# A Nanobody Against a Greasy Spot Ringed by Charge

The most distinctive feature of this site is a helical leucine, exposed among charged neighbours. It belongs to a bacterial polymerase beta nucleotidyltransferase domain-containing protein, the target. The binder was a nanobody. Every structure, contact and change in binding described here came from computation; none was measured in a laboratory.

Target sequence: MNEKEKNNLIKKIAKRYSLRLLLLFGSQVEGKNLHSESDFDVAYLSAKKLTLRQETRMMLELSPYFRSENIDLVNLKEASPLLFYSVFQKCKVIYQENDLIFPSYRVYSFKKYIEAKPLYELKFQRFKEKIKTY

Starting nanobody: QVQLQESGGGLVQAGGSLRLSCAVSGSRIRDNVHGWYRQAPGKQREFVASIGNFGLTFYRDSVKGRFTISRDNAKNTVYLQMNSLKPEDTAVYYCNAITPGERRPYELDSYWGQGTQVTVSS

Co-folded model of the target and the binder:
């Protein structure tokens, strides 16, 4: 599939589901386990709330792009701050609504991570103190 | 229950043409992604062509311009028109369907036919 064919498919999918952002992340971006039945981890941001049926349909429509049925969708609106940040740290942009969408959400993901980081570290320190008294 | 049955394979001389058919039952082909794959002896199964539910088609580079995937929704049948056949096209050709899964977690289901032999003599 050449780049023109890929772009045409992705534009149709983005229009149908009102996508603002579509990202590939996980093992397929890290380049490690490409010789197994590894899932394609795909994160999306939509202007509307998708039902589970619509998400399943979107996975079906993405299957020619990946040449695989093994697709796992993540809704960025529902991701934890840590997951959200980790997706933006190492991903490939499949689609963005305009050239500012990805950079803007990457900055936002970092901001949200920094705001949450002290809480995660505090919880870890309390856990360490608990097991130390054992 | 989705079932796929291929037909139209056979022996043909290099430069010749064949049309493969994939009759589908238990699902409407307009609701699925369909594809053709092939496997030569001692080799991995490889992608040949696909047609999505938008009607967009995609091809392996080595067959682009020679092969055409199509569908007839009224007959619920997927086709592969193979022109300018070469000895390296010799393989068992498999029809595939990818459908929406119905259970949680949401997954896609994949179905395969039994295959049809295509042999291209030089």
């Amino acid at each position: 599939m050449n780049e023109k064919e890929k772009n045409n498919l992705i534009k149709k999918i983005a229009k149908r589901y009102s996508l603002r952002l579509l990202l590939l992340f996980g093992s397929q971006v890290e380049g490690k386990n490409l010789h197994s039945e590894s899932d394609f981890d795909v994160a999306y941001l939509s202007a509307k709330k998708l039902t589970l049926r619509q998400e399943t349909r979107m996975m079906l429509e993405l299957s020619p792009y990946f040449r695989s049925e093994n697709i796992d969708l993540v809704n960025l609106k529902e991701a934890s701050p840590l997951l959200f940040y980790s997706v933006f740290q190492k991903c490939k942009v499949i689609y963005q609504e305009n050239d500012l969408i990805f950079p803007s959400y990457r900055v936002y993901s970092f901001k949200k991570y920094i705001e949450a980081k002290p809480l995660y570290e505090l919880k870890f320190q309390r856990f360490k103190e608990k097991i130390k008294t054992y | 229950q989705v079932q796929l049955q291929e037909s139209g394979g056979g022996l043909v001389q290099a430069g010749g043409s064949l049309r493969l058919s994939c009759a589908v039952s238990g699902s409407r082909i307009r609701d699925n992604v369909h594809g053709w794959y092939r496997q030569a002896p001692g080799k991995q199964r490889e992608f040949v062509a696909s047609i999505g539910n938008f009607g967009l088609t995609f091809y392996r580079d080595s067959v682009k311009g020679r092969f055409t995937i199509s569908r007839d929704n009224a007959k619920n049948t997927v086709y592969l028109q193979m022109n300018s056949l070469k000895p390296e096209d010799t393989a068992v050709y498999y029809c595939n369907a990818i459908t929406p899964g119905e259970r949680r977690p949401y997954e896609l289901d994949s179905y395969w036919g039994q295959g049809t032999q295509v042999t291209v003599s030089s």

Residues are numbered sequentially along each chain, so nanobody numbers may differ from antibody schemes.

The leucine is Leu60 of the target. In the starting model, the binder's Val33 (CDR1) and its Ile98, Pro100 and Leu108 (CDR3) all packed against it. Nearby, CDR2 laid Phe54, Leu56 and Phe58 over target residues that included Leu9, Lys12 and Ile13. Charged target residues, among them Arg16, Arg57, Glu61 and Glu69, surrounded these greasy contacts. A binder here therefore had to bury hydrophobic surface while respecting the charges around it.

## 1. F58I

The mutation F58I, in CDR2, was predicted to be strongly deleterious, and the starting design remained the running best. Phe58 had packed on the target's Met1, Glu5, Leu9 and Pro64. With isoleucine, the model settled on no reliable binding pose, so no new contacts can be described. Isoleucine is also hydrophobic, but it is smaller and lacks the aromatic ring, which may be why it could not stand in.

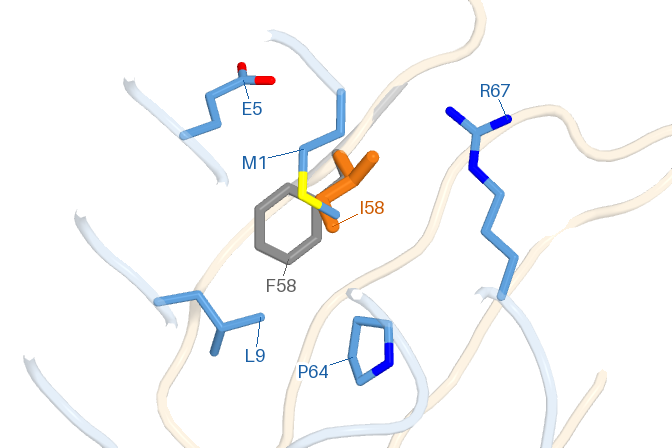
F58I laid onto the earlier design's pose, with the old side chain gray, the new one orange and target residues Met1, Glu5, Leu9, Pro64 and Arg67 blue. The close-ups each come from a single predicted structure, whose polar contacts are dashed; the text counts only contacts that most of the models share.

## 2. F54R

With F54R, also in CDR2, predicted affinity fell sharply; the running best did not change. Phe54 had packed on the target's Leu9, Lys12, Ile13, Arg16 and Glu61. The arginine version gave no trustworthy pose. A likely reason is that it placed a positive charge near Lys12 and Arg16 in place of a greasy ring, and nearby Glu61 did not compensate.

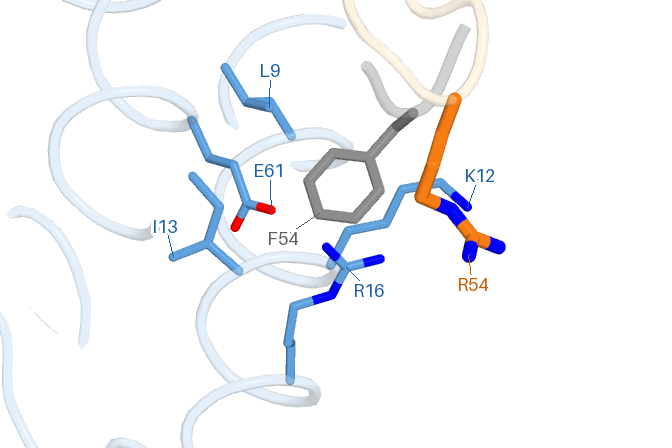
F54R laid onto the earlier design's pose, near target residues Leu9, Lys12, Ile13, Arg16 and Glu61.

## 3. P100V

The CDR3 mutation P100V ranked higher than the starting design and became the running best. Pro100 had packed only on the target's Leu60. Val100 kept that contact and added packing on Thr56. The wider hydrophobic contact plausibly accounts for the gain.

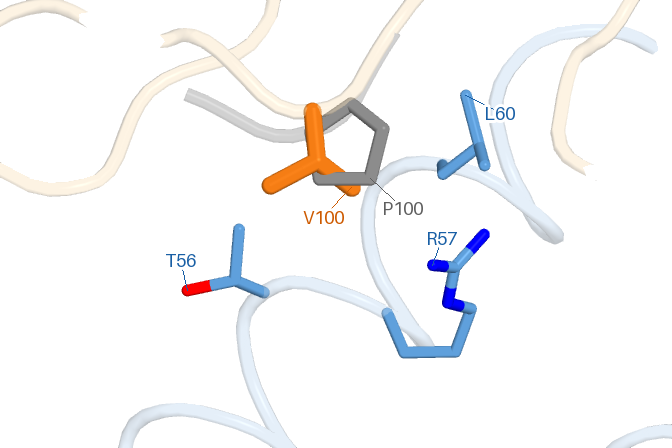
P100V near target residues Thr56, Arg57 and Leu60.

## 4. F54Y, F58Y and S110R

This design joined two CDR2 mutations, F54Y and F58Y, to S110R in CDR3. Together they ranked lower than the running best, which stayed in place.

Tyr54 kept most of Phe54's packing and gained hydrogen bonds to the target's Arg16 and Glu61. Arg110 replaced a serine that had packed on Glu69, and formed a salt bridge with that residue. Tyr58, however, gave up Glu5, Leu9 and Pro64 for packing and a hydrogen bond at Arg67, while the binder's Phe47 lost its own contact with Arg67. The new polar contacts perhaps did not repay the lost packing, but the model cannot say which mutation did the harm.

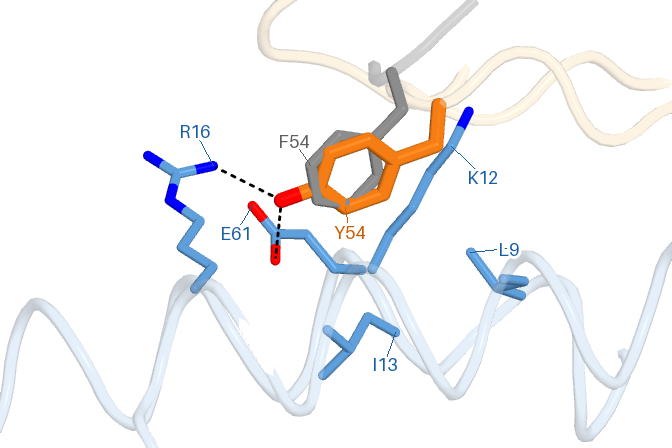
F54Y near target residues Leu9, Lys12, Ile13, Arg16 and Glu61.

## 5. N32I

The mutation N32I, in CDR1, caused a large drop in predicted affinity and was not kept. Asn32 had made only slight contact with the target's Leu60, and the isoleucine version yielded no dependable pose. So small a contact does not explain so large a loss.

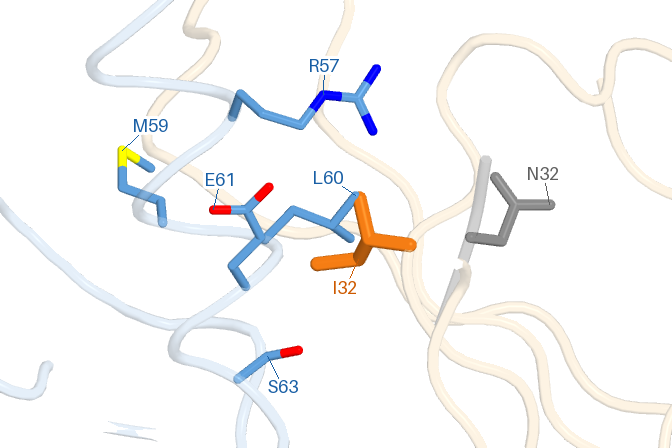
N32I laid onto the earlier design's pose, near target residues Arg57, Met59, Leu60, Glu61 and Ser63.

## 6. N32F

At the same CDR1 position, N32F was likewise predicted to be strongly deleterious, leaving the running best unchanged. Again the model found no convincing pose. Isoleucine and phenylalanine differ in shape, but both replace a polar side chain with a greasy one, so position 32 may need polarity even though it hardly meets Leu60.

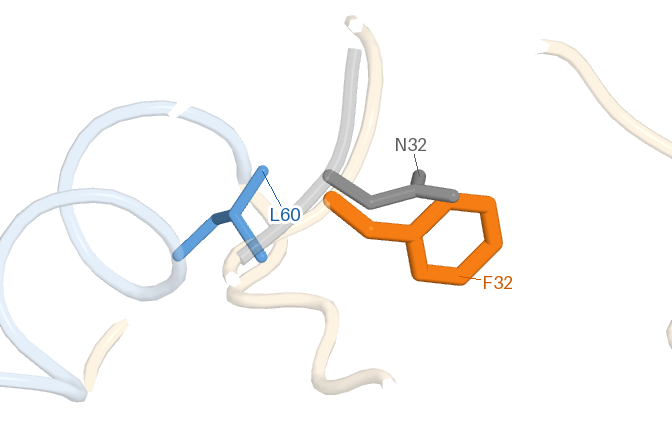
N32F laid onto the earlier design's pose, near target residue Leu60.

## 7. V33F

One residue along in CDR1, V33F sent computed binding down by a wide margin, and the running best held. Val33 had packed on the target's Leu60 and Pro64. No reliable pose emerged for phenylalanine. Since both side chains are hydrophobic, the likelier problem is size: the space beside Leu60 may suit valine but not a bulky ring.

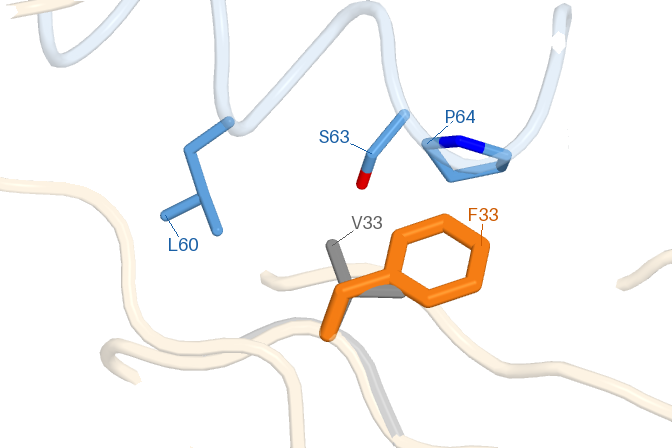
V33F laid onto the earlier design's pose, near target residues Leu60, Ser63 and Pro64.

## 8. Y59F

The mutation Y59F, in CDR2, ranked far lower than the running best and was set aside. It removes only a hydroxyl group. Tyr59 had just grazed the target's Met1, and the model gave Phe59 no firm pose. The contacts do not explain why so small a change cost so much.

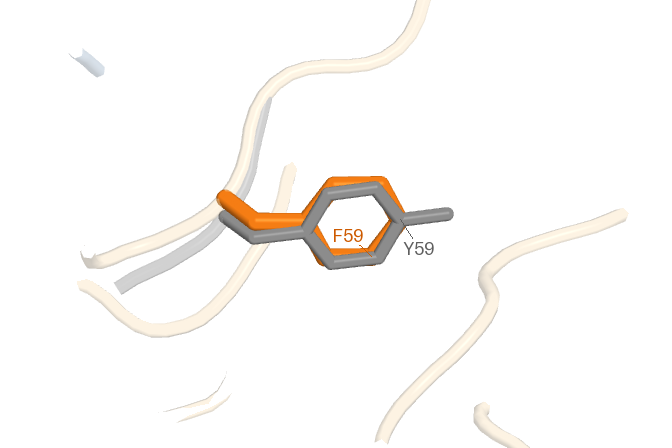
Y59F, with no target residue close enough to be drawn.

## 9. S110E

The CDR3 mutation S110E was predicted to be highly deleterious, so the running best stood. Ser110 had packed on the target's Glu69. Glutamate would bring a second negative charge to that spot, and repulsion is a reasonable explanation for the missing pose.

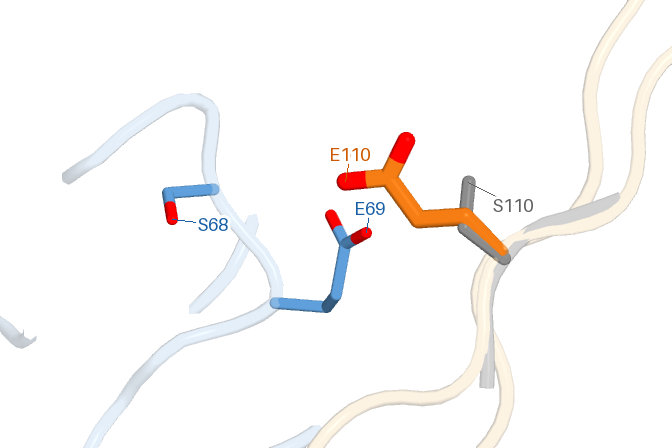
S110E laid onto the earlier design's pose, near target residues Ser68 and Glu69.

## 10. N53S

With N53S, in CDR2, predicted affinity increased, and the design became the running best, carrying Ser53 alongside Val100. The contacts alone would have suggested otherwise: Asn53 had packed on and hydrogen-bonded to the target's Glu61, whereas Ser53 only brushed Arg16 and Glu61. They leave the improvement unexplained.

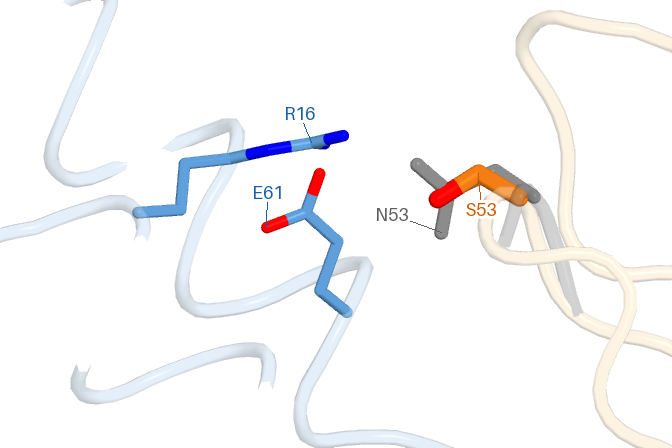
N53S near target residues Arg16 and Glu61.

## 11. S53T, I98L and Y106G

This design combined S53T in CDR2 with I98L and Y106G in CDR3. As a set they were predicted to be beneficial, and all were carried forward in the new running best.

Thr53 recovered the packing and hydrogen bond to the target's Glu61 that Ser53 had lacked. Leu98 packed on Leu60 and Glu69, just as Ile98 had. Gly106 lost tyrosine's packing on Leu52, but its backbone hydrogen-bonded to Thr56. The restored Glu61 contact may have helped, though the gain belongs to the set and cannot be divided among its members.

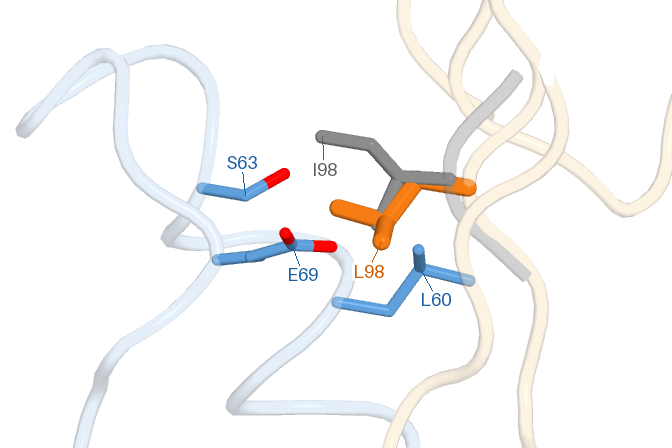
I98L near target residues Leu60, Ser63 and Glu69.

## 12. E107T

The mutation E107T, in CDR3, was predicted to be neutral, and the running best was retained. Glu107 and Thr107 alike made only marginal contact with the target's Thr56. Removing a negative charge here evidently mattered little to the model, as expected for a side chain at the edge of the interface.

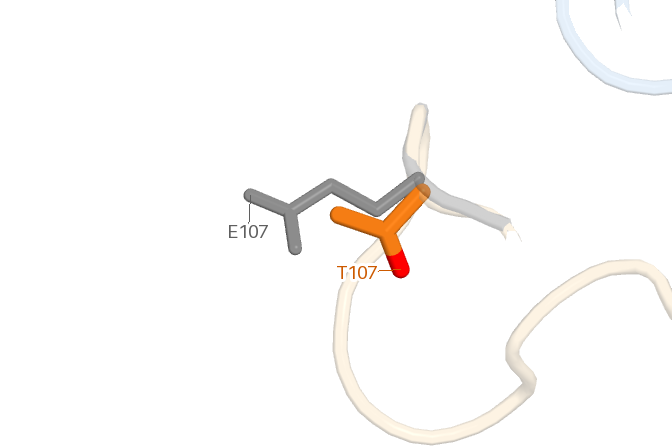
E107T, with no target residue close enough to be drawn.

## 13. L56I

For L56I, in CDR2, computed binding went up, and Ile56 joined the running best. Leu56 had packed on the target's Asn8, Leu9 and Lys12; Ile56 held all of these and added Glu5.

Neighbouring contacts shifted too. Phe58 exchanged Met1 for Asn2 and Lys6, the backbone of Tyr59 gained a hydrogen bond to Asn2, and the binder's Lys64 lost its salt bridge with Glu5. The broader packing probably outweighed that loss.

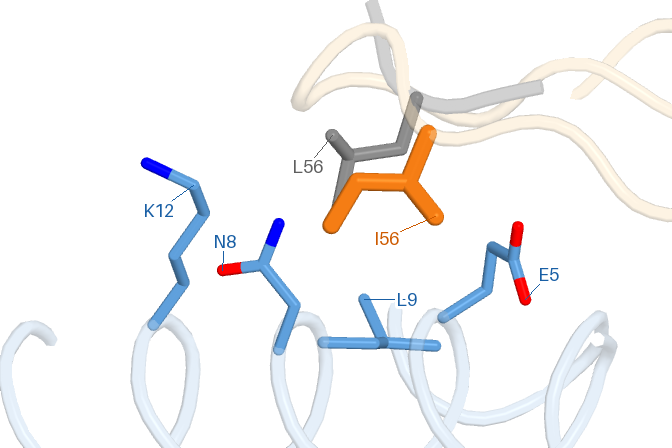
L56I near target residues Glu5, Asn8, Leu9 and Lys12.

## 14. T53N

Returning CDR2 position 53 to asparagine, T53N made predicted affinity much lower, and Thr53 stayed in the running best. Yet Asn53 showed the same kinds of contact as Thr53, packing on and hydrogen-bonding to the target's Glu61. The listed contacts therefore do not account for the loss.

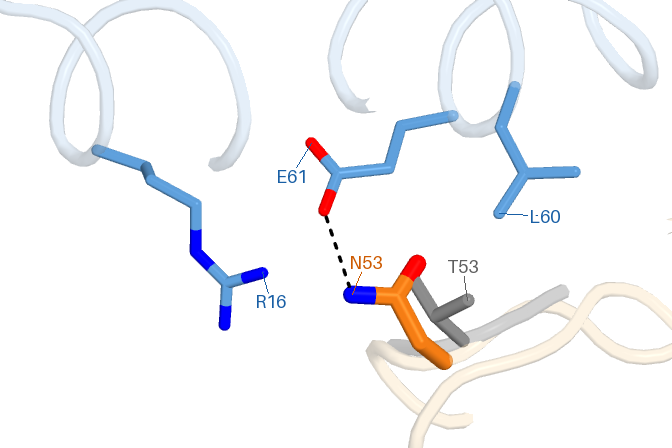
T53N near target residues Arg16, Leu60 and Glu61.

## 15. G101D

The mutation G101D, in CDR3, left predicted affinity about the same and was not adopted. Neither Gly101 nor Asp101 held a steady contact with the target. Nearby, the binder's Glu102 gained a backbone hydrogen bond to Arg53 and a salt bridge with Arg57, while Pro105 packed on Arg53. These additions brought no net predicted benefit, for reasons the contacts do not show.

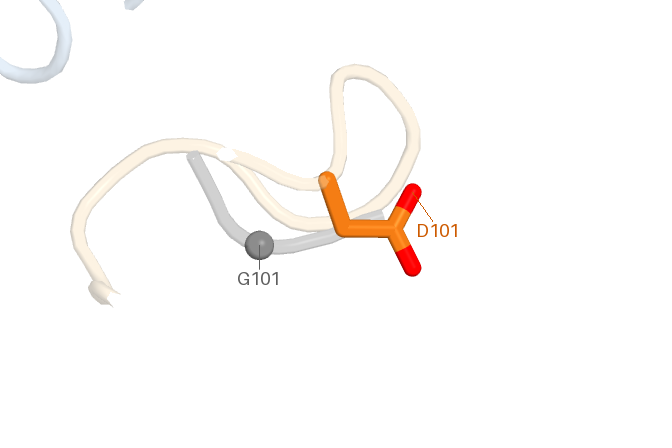
G101D, with no target residue close enough to be drawn.

## The best design

The overall best was the design reached with L56I. It carried N53T, L56I, I98L, P100V and Y106G relative to the start, and its predicted affinity was far higher.

Final nanobody: QVQLQESGGGLVQAGGSLRLSCAVSGSRIRDNVHGWYRQAPGKQREFVASIGTFGITFYRDSVKGRFTISRDNAKNTVYLQMNSLKPEDTAVYYCNALTVGERRPGELDSYWGQGTQVTVSS

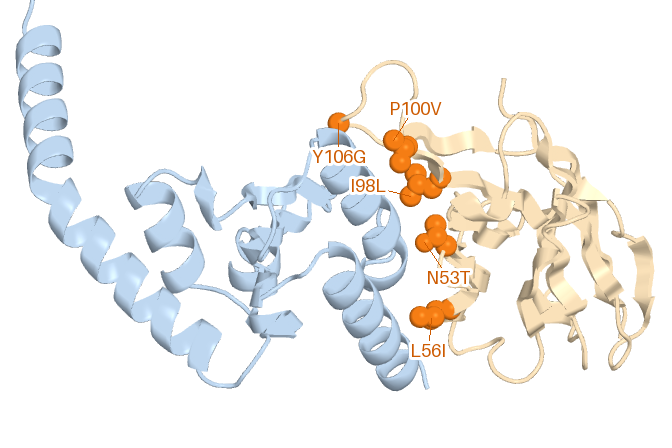
The whole final complex, with the target pale blue, the binder pale orange and the side chains that differ from the start shown as orange spheres.

## What this target wants from a binder

The predictions favor a hydrophobic core with carefully placed polar groups. Around Leu60, compact greasy side chains served well: valine at 33, where phenylalanine failed in the model, and valine at 100, which ranked above proline. Leucine at 98 kept its packing there, but its own effect was never isolated.

In CDR2, the predictions favor phenylalanine at 54 and 58. Arginine at 54 and isoleucine at 58 were each strongly unfavorable, while tyrosine at both was tried only within a losing set. Isoleucine at 56 was preferred over leucine. At 53, serine and threonine fared better than asparagine; threonine's edge over serine remains uncertain because other mutations came with it.

Some positions mattered more than their contacts implied. The predictions favor keeping Asn32 over greasy replacements and Tyr59 over phenylalanine. Near Glu69, they warn against a negative charge at 110; a positive one formed a salt bridge, but its separate value is unknown. Polar contacts did not guarantee a gain: on this surface, they are best added without giving up the packing around Leu9 and Leu60.